# Fitting an antibody to an arginine-rich surface

Arginine poses a double problem for a binder: its charged tip needs polar partners, while its long stem favors nonpolar company. The site studied here, on a nucleotidyltransferase domain-containing protein from Phycisphaerales, combined several arginines with hydrophobic side chains. The complexes were all modelled, and each binding outcome was a prediction drawn from them, not a measurement.

Target sequence: MPADAPSSESIAAFCKRWGIRELWLFGSLARGDSTPGSDADVLAIFEPDATTSTWDWPEMTDELAAIFGRPVDLLSAGVLRNPFRRESIMASRRVLYAA

Starting antibody Fv: VH: EVKLHQSGAELVNPGASVKISCKAPGYTYNNYIMEWVKQRPGHGLEWIGEIFVAVGVTNYNEKFKDKATFTADTSSNTAYMQLSSLTSDDSAVYYCAKDQMLYWGQGTTVTVSS VL: DIELTQSPSSMYASLGERVTITCKASQDSSSYFNWFQQKPGKSPKTLIYHTSNLMDGVPSRFSGSGSGQDYSLIISSLEFEDMGIYYCLQDDDDTLTFGGGTKLELK

Predicted starting complex, target first:
């Protein structure tokens, strides 16, 4: 099992633990043009009843970094409010988990 | 100029529901986010939540997640907000606003009578 | 969890005066701020987006600035039509939070 490819089991367990409905990979890793120094760009869409807060963000980010084997830039769905960021994310996204 | 058109004023009984529509221009692509905002007299502006229309992803202010429900119909360029279990605290003007609130609807007044 | 403090809550100013309205975020400096004007009986109108960018058709006497926790809307020379209520909005890429508003009245 490649160390640089996250397992679907680890991703699913992570999402269930944190109440995440969908987890998207985007950016250079999703496009396949990353370098060894590239962060994983990840967007989380939470279940309506999730209780996750800003206090949980560092722990979630660290868990994902361990799963990906690289630094993670973990974003919330609010970044889609910017139309240019939204267009870029939608063009490259890969759905890693969907409940 | 982007012009959002909201449905008309509502006078409703306590405990009822109301559904407010917000229509974007016919040339509007469905890749946008519609925001919903509440304004009570003397209370300023409150963010209710949003819907990313193309994929139906919703995000609610915690205060409103048991009050508001968002839907959209991409074929008609119309977003909807349903408010349920209405009380006098829900009497307000409700706005839709598109894409980081750059463009605003004209507002819909909801009055909950006794 | 983000609190946004808008100051002042109301003010009087004279024509031609420089007016400054501020918003202070309780935390997190990685945010976008928008500014809105609302006149009586009308919907809000966006003046400034992404902290400092003027919307098309907004007079150049309006400007926005800020970073970190502190953001400002400036009217360089107050005009008759600038009367109304001004709101800031913080977009922290998670939630949207409005300031409490500033009622601007002419002397």
């Amino acid at each position: 099992m490649p160390a640089d490819a996250p397992s679907s089991e680890s991703i699913a367990a992570f999402c269930k633990r944190w109440g995440i409905r969908e987890l998207w990979l985007f950016g250079s890793l999703a496009r396949g043009d990353s370098t060894p120094g590239s962060d994983a760009d990840v967007l989380a869409i939470f279940e309506p009843d999730a209780t996750t807060s800003t206090w949980d963000w560092p722990e979630m980010t660290d868990e994902l970094a361990a799963i990906f084997g690289r630094p993670v830039d973990l974003l919330s769905a609010g970044v889609l409010r910017n139309p240019f960021r939204r267009e870029s994310i939608m063009a490259s996204r890969r759905v890693l988990y969907a409940a | 100029e982007v012009k959002l058109h909201q449905s008309g004023a509502e006078l409703v009984n306590p405990g009822a529901s109301v559904k407010i529509s917000c229509k974007a221009p016919g040339y509007t692509y469905n890749n946008y986010i519609m925001e919903w905002v509440k304004q009570r007299p003397g209370h300023g502006l409150e963010w209710i939540g949003e819907i990313f229309v193309a994929v139906g992803v919703t995000n609610y202010n915690e205060k409103f997640k048991d009050k508001a429900t968002f839907t959209a119909d991409t074929s008609s360029n119309t977003a909807y907000m349903q408010l349920s279990s209405l009380t006098s605290d829900d009497s307000a003007v409700y706005y839709c606003a598109k894409d980081q609130m750059l463009y605003w609807g004209q507002g819909t007044t909801v009055t909950v009578s006794s | 969890d983000i609190e946004l403090t808008q100051s002042p809550s109301s003010m009087y100013a004279s024509l031609g005066e420089r007016v400054t309205i501020t918003c202070k975020a309780s935390q997190d400096s990685s945010s976008y701020f928008n500014w809105f004007q609302q006149k009586p009986g009308k919907s809000p109108k966006t003046l400034i987006y992404h902290t400092s960018n003027l919307m098309d058709g907004v007079p150049s006497r309006f400007s926005g600035s800020g970073s970190g926790q502190d953001y400002s809307l400036i009217i360089s020379s107050l005009e008759f039509e600038d009367m109304g209520i001004y709101y800031c909005l913080q977009d922290d890429d998670d939630t949207l939070t409005f300031g409490g508003g500033t009622k601007l009245e002419l002397k």

The prefixes H: and L: mark the antibody's heavy and light chains, and residues without a prefix belong to the target. Numbering runs sequentially along each chain. Each variant was built on, and compared with, the baseline, meaning the best design up to that point.

## The heavy-chain loops

The variant combining H:p.Asn31Gly, H:p.Val57Arg and H:p.Asp99Phe was predicted to weaken binding greatly. In the baseline, H:Asn31 in CDR-H1 hydrogen-bonded to Arg86, H:Asp99 in CDR-H3 formed a salt bridge with it, and H:Val57 in CDR-H2 rested against Ile45. The mutations removed two polar side chains and put a charge at a nonpolar contact. No reliable pose emerged, and their effects could not be separated.

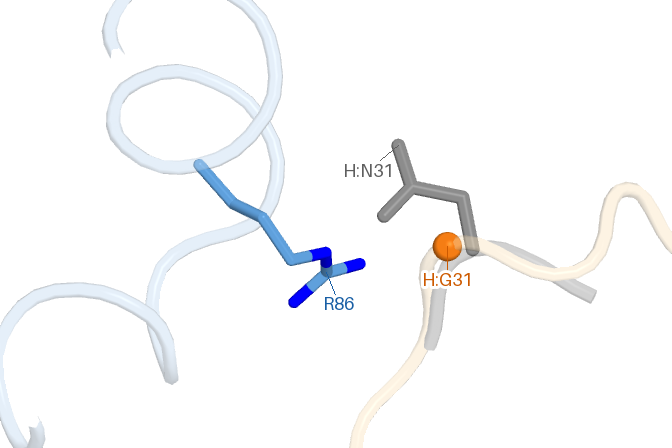
H:p.Asn31Gly near Arg86, with the variant laid onto the earlier pose, the old side chain in gray, the new in orange and the target in blue. Only one of the repeated predictions is pictured each time, with dashes for its possible hydrogen bonds; a bond that most other predictions lack is treated as absent in the text.

With H:p.Ile33Glu, H:p.Glu35Lys and H:p.Asn59His, the modelled interface deteriorated sharply. H:Ile33 had lain against Arg81, which H:Glu35 and H:Asn59 only grazed. Losing nonpolar cover and placing a lysine near that arginine were both plausible liabilities, but the variant had no dependable pose in which to check them.

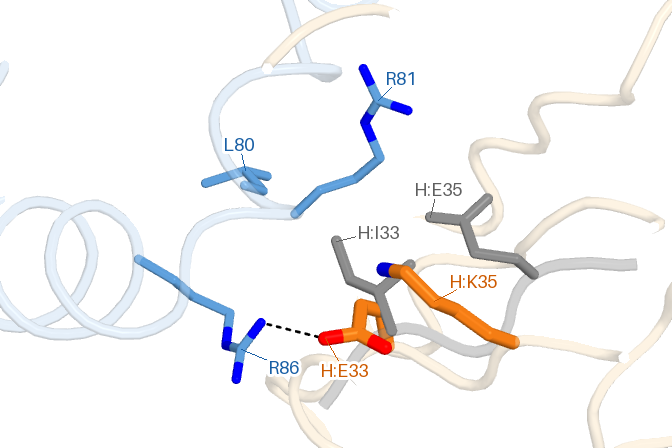
H:p.Ile33Glu and H:p.Glu35Lys with Leu80, Arg81 and Arg86.

On its own, H:p.Val57Ile left the modelled interaction essentially unchanged. Isoleucine, one carbon larger than valine, kept the contact with Ile45 and also reached Trp24. This hydrophobic patch on the target's strands accommodated the extra bulk without rewarding it, so the baseline stayed.

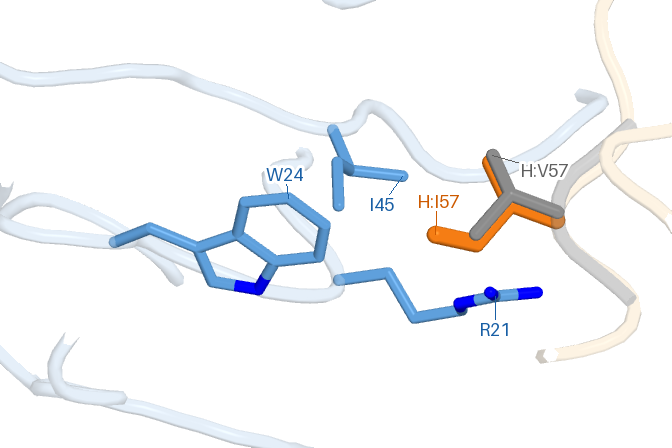
H:p.Val57Ile with Arg21, Trp24 and Ile45.

H:p.Asp99Ser was expected to hurt badly. Serine, short and neutral, could not reproduce the aspartate's salt bridge with Arg86. However, the variant could not be placed on the target with confidence, which left open whether the missing bridge or some other effect on CDR-H3 was responsible.

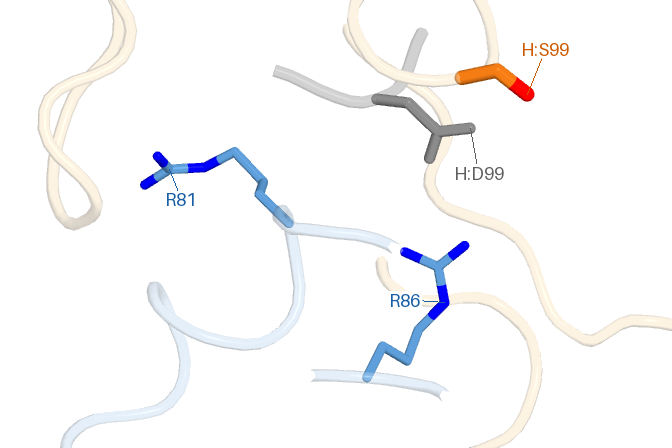
H:p.Asp99Ser with Arg81 and Arg86.

When H:p.Tyr29Asp, H:p.Gly56His and H:p.Val57Ile were combined, the modelled interaction got stronger. Position 29 made no lasting target contact before or after. H:His56 brushed Arg21, where glycine had made no stable contact, and H:Ile57 stayed against Ile45. Elsewhere, L:Tyr32 gained a hydrogen bond to Asn82. The isoleucine had been neutral alone, but no single mutation could be credited. All three were carried into the new baseline.

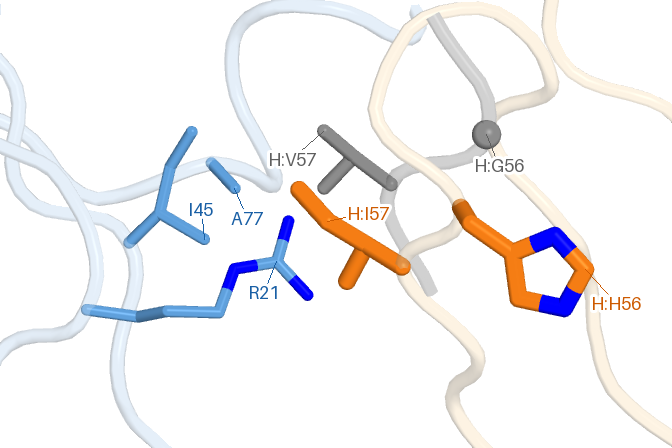
H:p.Val57Ile and H:p.Gly56His with Arg21, Ile45 and Ala77.

## Around Arg81 and Arg86

The modelled interaction got much weaker with L:p.Asp91Arg. This CDR-L3 aspartate had formed a salt bridge with Arg81, and the mutation replaced it with a longer side chain of the target residue's own charge. Repulsion and crowding were likely explanations, although no trustworthy pose was obtained.

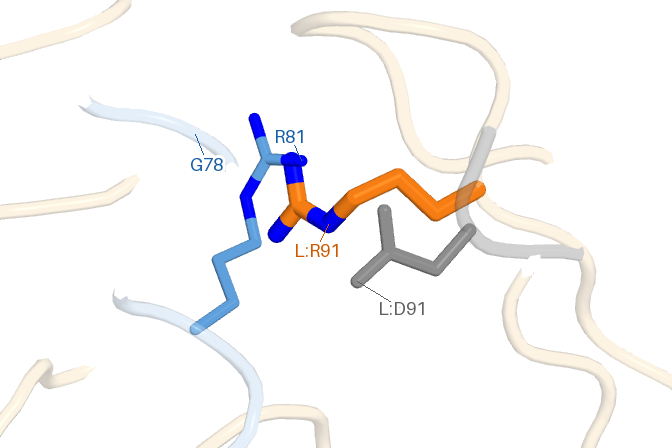
L:p.Asp91Arg with Gly78 and Arg81, the variant laid onto the earlier pose.

H:p.Tyr32Thr made no appreciable difference to predicted binding and was not retained. The CDR-H1 tyrosine had only skimmed Arg86, and threonine made no persistent contact. The backbone hydrogen bond from H:Asn31 to Arg86 disappeared, along with some nonpolar contacts, while L:Asp93 gained a backbone pairing with Val79. The ring seemed to contribute little.

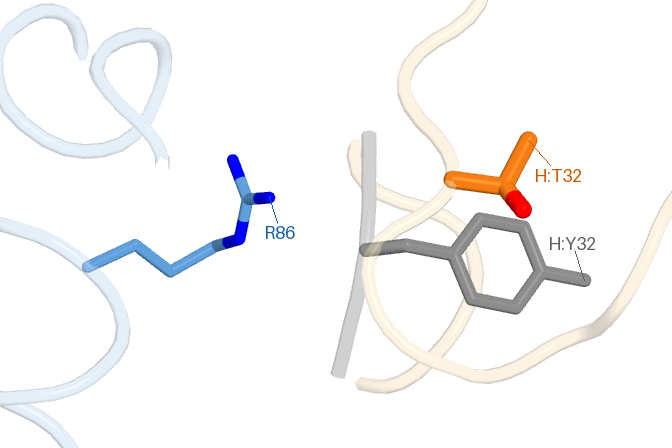
H:p.Tyr32Thr with Arg86.

Together, H:p.Asn31Glu, H:p.Phe52Tyr and H:p.Gln100Lys were predicted to weaken binding severely. H:Asn31 had contacted Arg86, H:Phe52 had sat against Leu80 and Arg86, and H:Gln100 had lain along Arg81 and Asn82. A hydroxyl near leucine or a lysine near arginine could have been costly, outweighing any attraction between the new glutamate and Arg86. Without a credible pose, the cause remained unresolved.

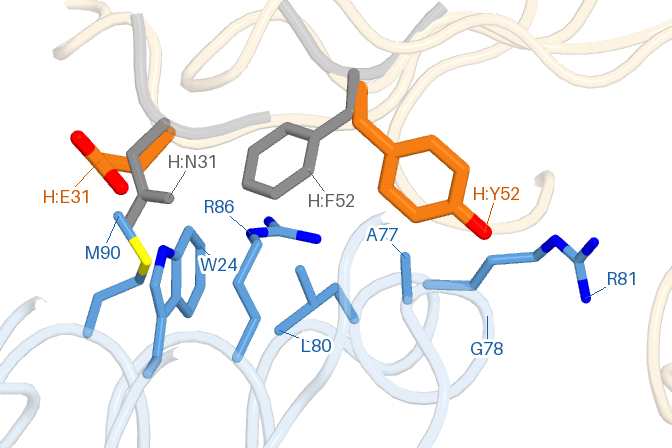
H:p.Asn31Glu and H:p.Phe52Tyr with Leu80, Arg81 and Arg86, the variant laid onto the earlier pose.

The modelled interface deteriorated under H:p.Glu50Trp, L:p.Asp94Asn and L:p.Leu96Arg. Tryptophan in CDR-H2 leaned on Ala77 and Arg81 but gave up the glutamate's salt bridge with the latter. In CDR-L3, L:Asn94 lost the backbone hydrogen bond to Arg81 and merely grazed Ser76, while L:Arg96 put a positive charge against Arg81 where leucine had been. Collectively, the mutations made that arginine's surroundings less negative, which probably suited it poorly.

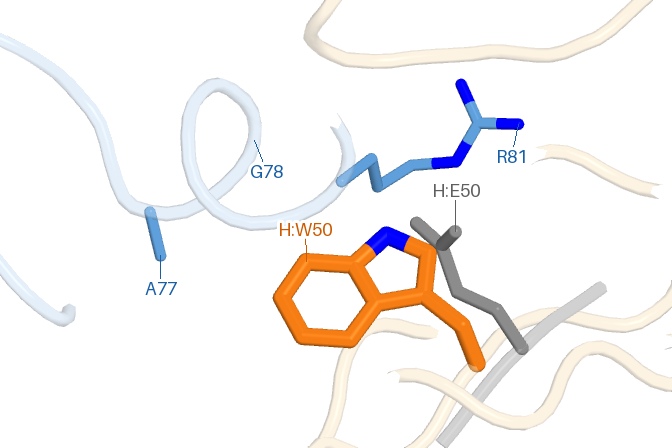
H:p.Glu50Trp with Ala77, Gly78 and Arg81.

H:p.Gln100Glu was expected neither to help nor to hurt. Glutamate preserved the glutamine's contacts with Arg81 and Asn82 and added Pro83, while L:Tyr32 lost its hydrogen bond to Asn82. The new charge formed no salt bridge, suggesting that an acid needed more than proximity to an arginine to pay off. The baseline kept glutamine.

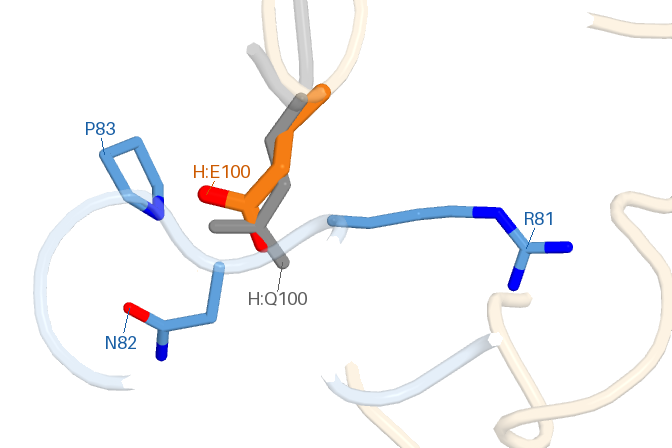
H:p.Gln100Glu with Arg81, Asn82 and Pro83.

## CDR-H2 and CDR-L3

With H:p.Val55Leu, the modelled interface improved. Like valine, leucine nestled against Trp24, but now the backbones of both H:Leu55 and H:His56 hydrogen-bonded to Arg21. Farther away, L:Tyr32 and L:Asp91 gained close contacts with Arg85 and Arg81, respectively, while H:Glu50 lay less snugly against Arg81. The longer side chain may have seated CDR-H2 so that its backbone could engage the target. This variant became the baseline.

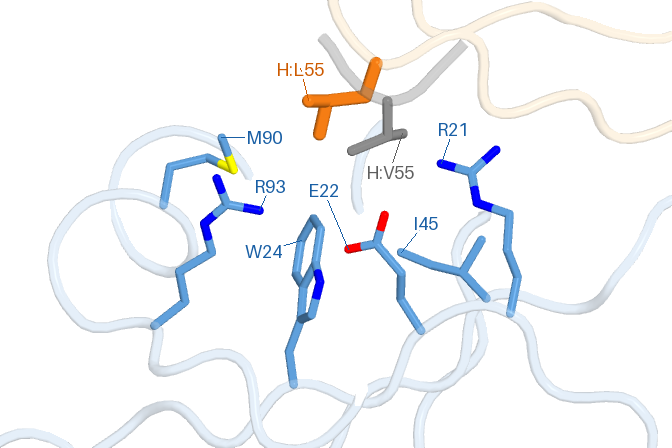
H:p.Val55Leu with Arg21, Trp24, Ile45 and Met90.

L:p.Asp93Trp was predicted to weaken binding. The aspartate had formed a salt bridge with Arg85, lain against Val79, and made backbone hydrogen bonds to Ser76 and Val79. Tryptophan managed only glancing contacts with those residues, Gly78 and Arg81. A salt bridge between H:Glu35 and Arg81 also vanished. The large ring apparently could not replace a compact acid's well-placed polar bonds.

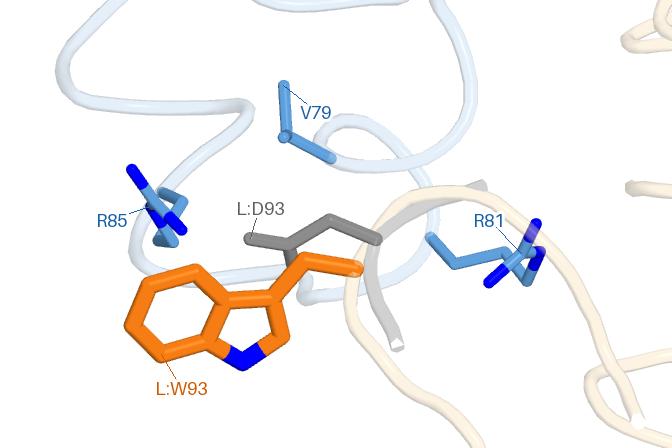
L:p.Asp93Trp with Val79, Arg81 and Arg85.

The modelled interaction also got weaker with H:p.Glu50Gln. Glutamine has nearly the shape of glutamate and still lay against Arg81, but offered a neutral hydrogen bond in place of the salt bridge. The bridge from H:Glu35 and both CDR-H2 backbone bonds to Arg21 were lost too. This single mutation pointed to the charge at position 50 as important, consistent with the earlier variant carrying tryptophan there.

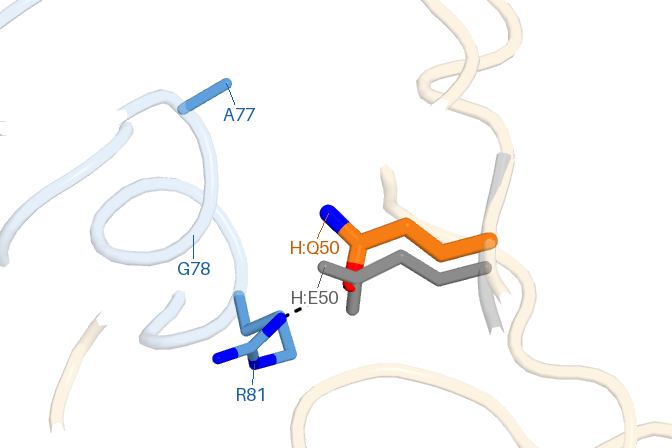
H:p.Glu50Gln with Ala77, Gly78 and Arg81.

## CDR-H3 and the other heavy-chain loops

Predicted binding held about level after H:p.Gln100Gly. Glutamine had rested against Arg81 and Asn82 and shared a backbone hydrogen bond with Arg81, whereas glycine scarcely reached that arginine. As with glutamate here, the result suggested that the glutamine side chain was dispensable despite its contacts. The baseline was unchanged.

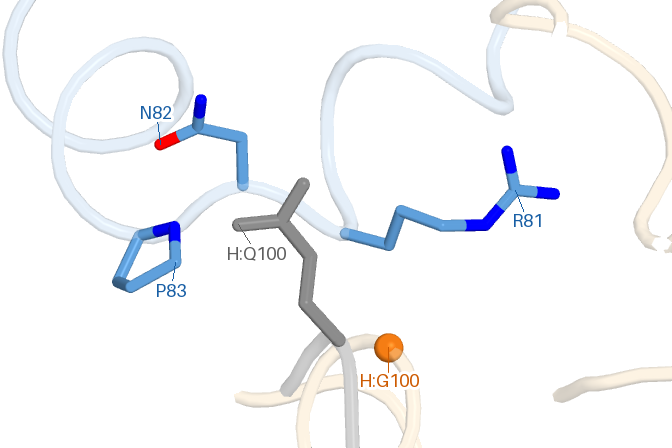
H:p.Gln100Gly with Arg81, Asn82 and Pro83.

H:p.Tyr32Phe was likewise neutral in the model and was set aside. Removing the hydroxyl ended the faint contact with Arg86. Elsewhere, H:Asn31 lost its backbone bond to Arg86 and H:Glu35 its bridge to Arg81, while H:Glu50 and H:Phe52 closed against Arg81 and H:Glu62 met Ser53. Like threonine, phenylalanine indicated a tolerant position at the rim.

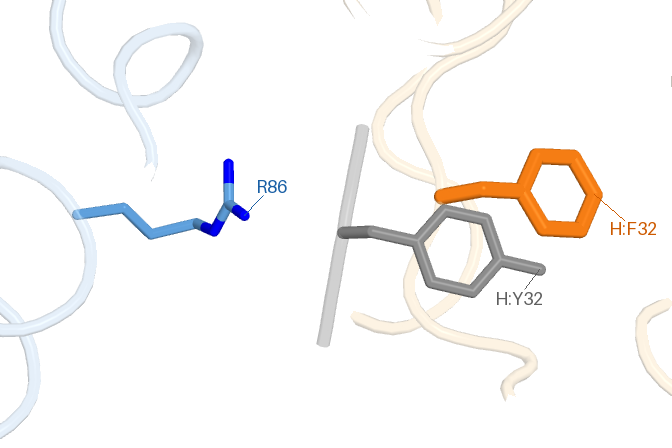
H:p.Tyr32Phe with Arg86.

The combination of H:p.Ile57Trp, H:p.Asp99Ile and H:p.Leu102Trp was expected to hurt substantially. H:Trp57 kept Ile45 but traded Trp24 for Ala77. H:Ile99 lay against Arg81, abandoning the aspartate's contact with Pro83 and bridge to Arg86. H:Trp102 lost even the leucine's light touch on Pro83. The added bulk may have disturbed the fit, though no one mutation could be blamed.

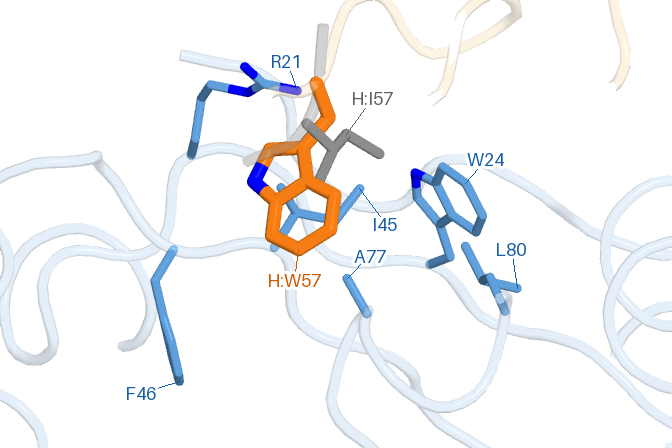
H:p.Ile57Trp with Trp24, Ile45 and Ala77.

H:p.Asp99Trp was predicted to strengthen binding. The aspartate's salt bridge with Arg86 and contact with Pro83 disappeared, and tryptophan made no steady target contact. H:Glu50 and H:Phe52 drew against Arg81, H:Glu62 reached Ser53, and the H:Asn31 backbone bond and H:Glu35 bridge were lost. Those same shifts had accompanied the neutral H:p.Tyr32Phe, so the contacts did not explain the gain. Tryptophan may have shaped CDR-H3 in a way that serine could not. It was kept, and showed that the Arg86 bridge was not essential in this setting.

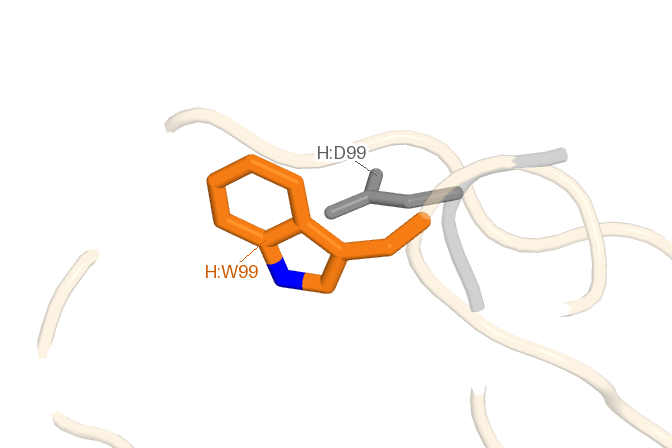
H:p.Asp99Trp, with the old binder laid onto the new pose and no target residue close enough to be drawn.

## The interface as a whole

The best design overall carried H:p.Tyr29Asp, H:p.Val55Leu, H:p.Gly56His, H:p.Val57Ile and H:p.Asp99Trp. It was predicted to bind far more strongly than the starting antibody, although confidence in its modelled interface was only moderate.

Final Fv: VH: EVKLHQSGAELVNPGASVKISCKAPGYTDNNYIMEWVKQRPGHGLEWIGEIFVALHITNYNEKFKDKATFTADTSSNTAYMQLSSLTSDDSAVYYCAKWQMLYWGQGTTVTVSS VL: DIELTQSPSSMYASLGERVTITCKASQDSSSYFNWFQQKPGKSPKTLIYHTSNLMDGVPSRFSGSGSGQDYSLIISSLEFEDMGIYYCLQDDDDTLTFGGGTKLELK

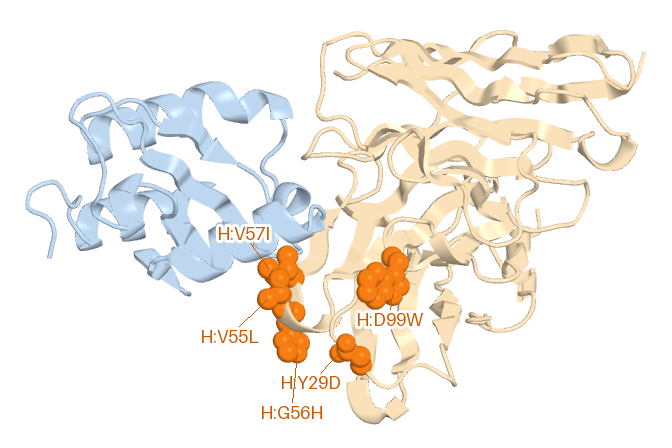
The whole final complex, with the target in pale blue, the binder in pale orange and side chains that differ from the start as orange spheres.

Above all, the predictions favored a mixed enclosure for Arg81: acids at H:Glu50 and L:Asp91 for its charge, with H:Ile33, H:Phe52 and L:Leu96 providing nonpolar cover. They also favored a small acid at L:Asp93, pairing with Arg85 while its backbone bonded to Val79. Beside Trp24 and Ile45, they favored medium-sized aliphatic residues, H:Leu55 and H:Ile57, with the CDR-H2 backbone engaging Arg21. Framework residues H:Glu62 and H:Lys65 added hydrogen bonds to Thr54 and Thr52, but were never mutated.

H:Tyr32 and H:Gln100 tolerated their single substitutions. At heavy-chain position 99, the predictions favored tryptophan specifically, while variants carrying serine, phenylalanine or isoleucine fared poorly, the last two alongside other mutations. They argued against bringing positive charge near Arg81, neutralizing or reversing its partners at H:Glu50 and L:Asp91, and replacing L:Asp93 with a bulky ring.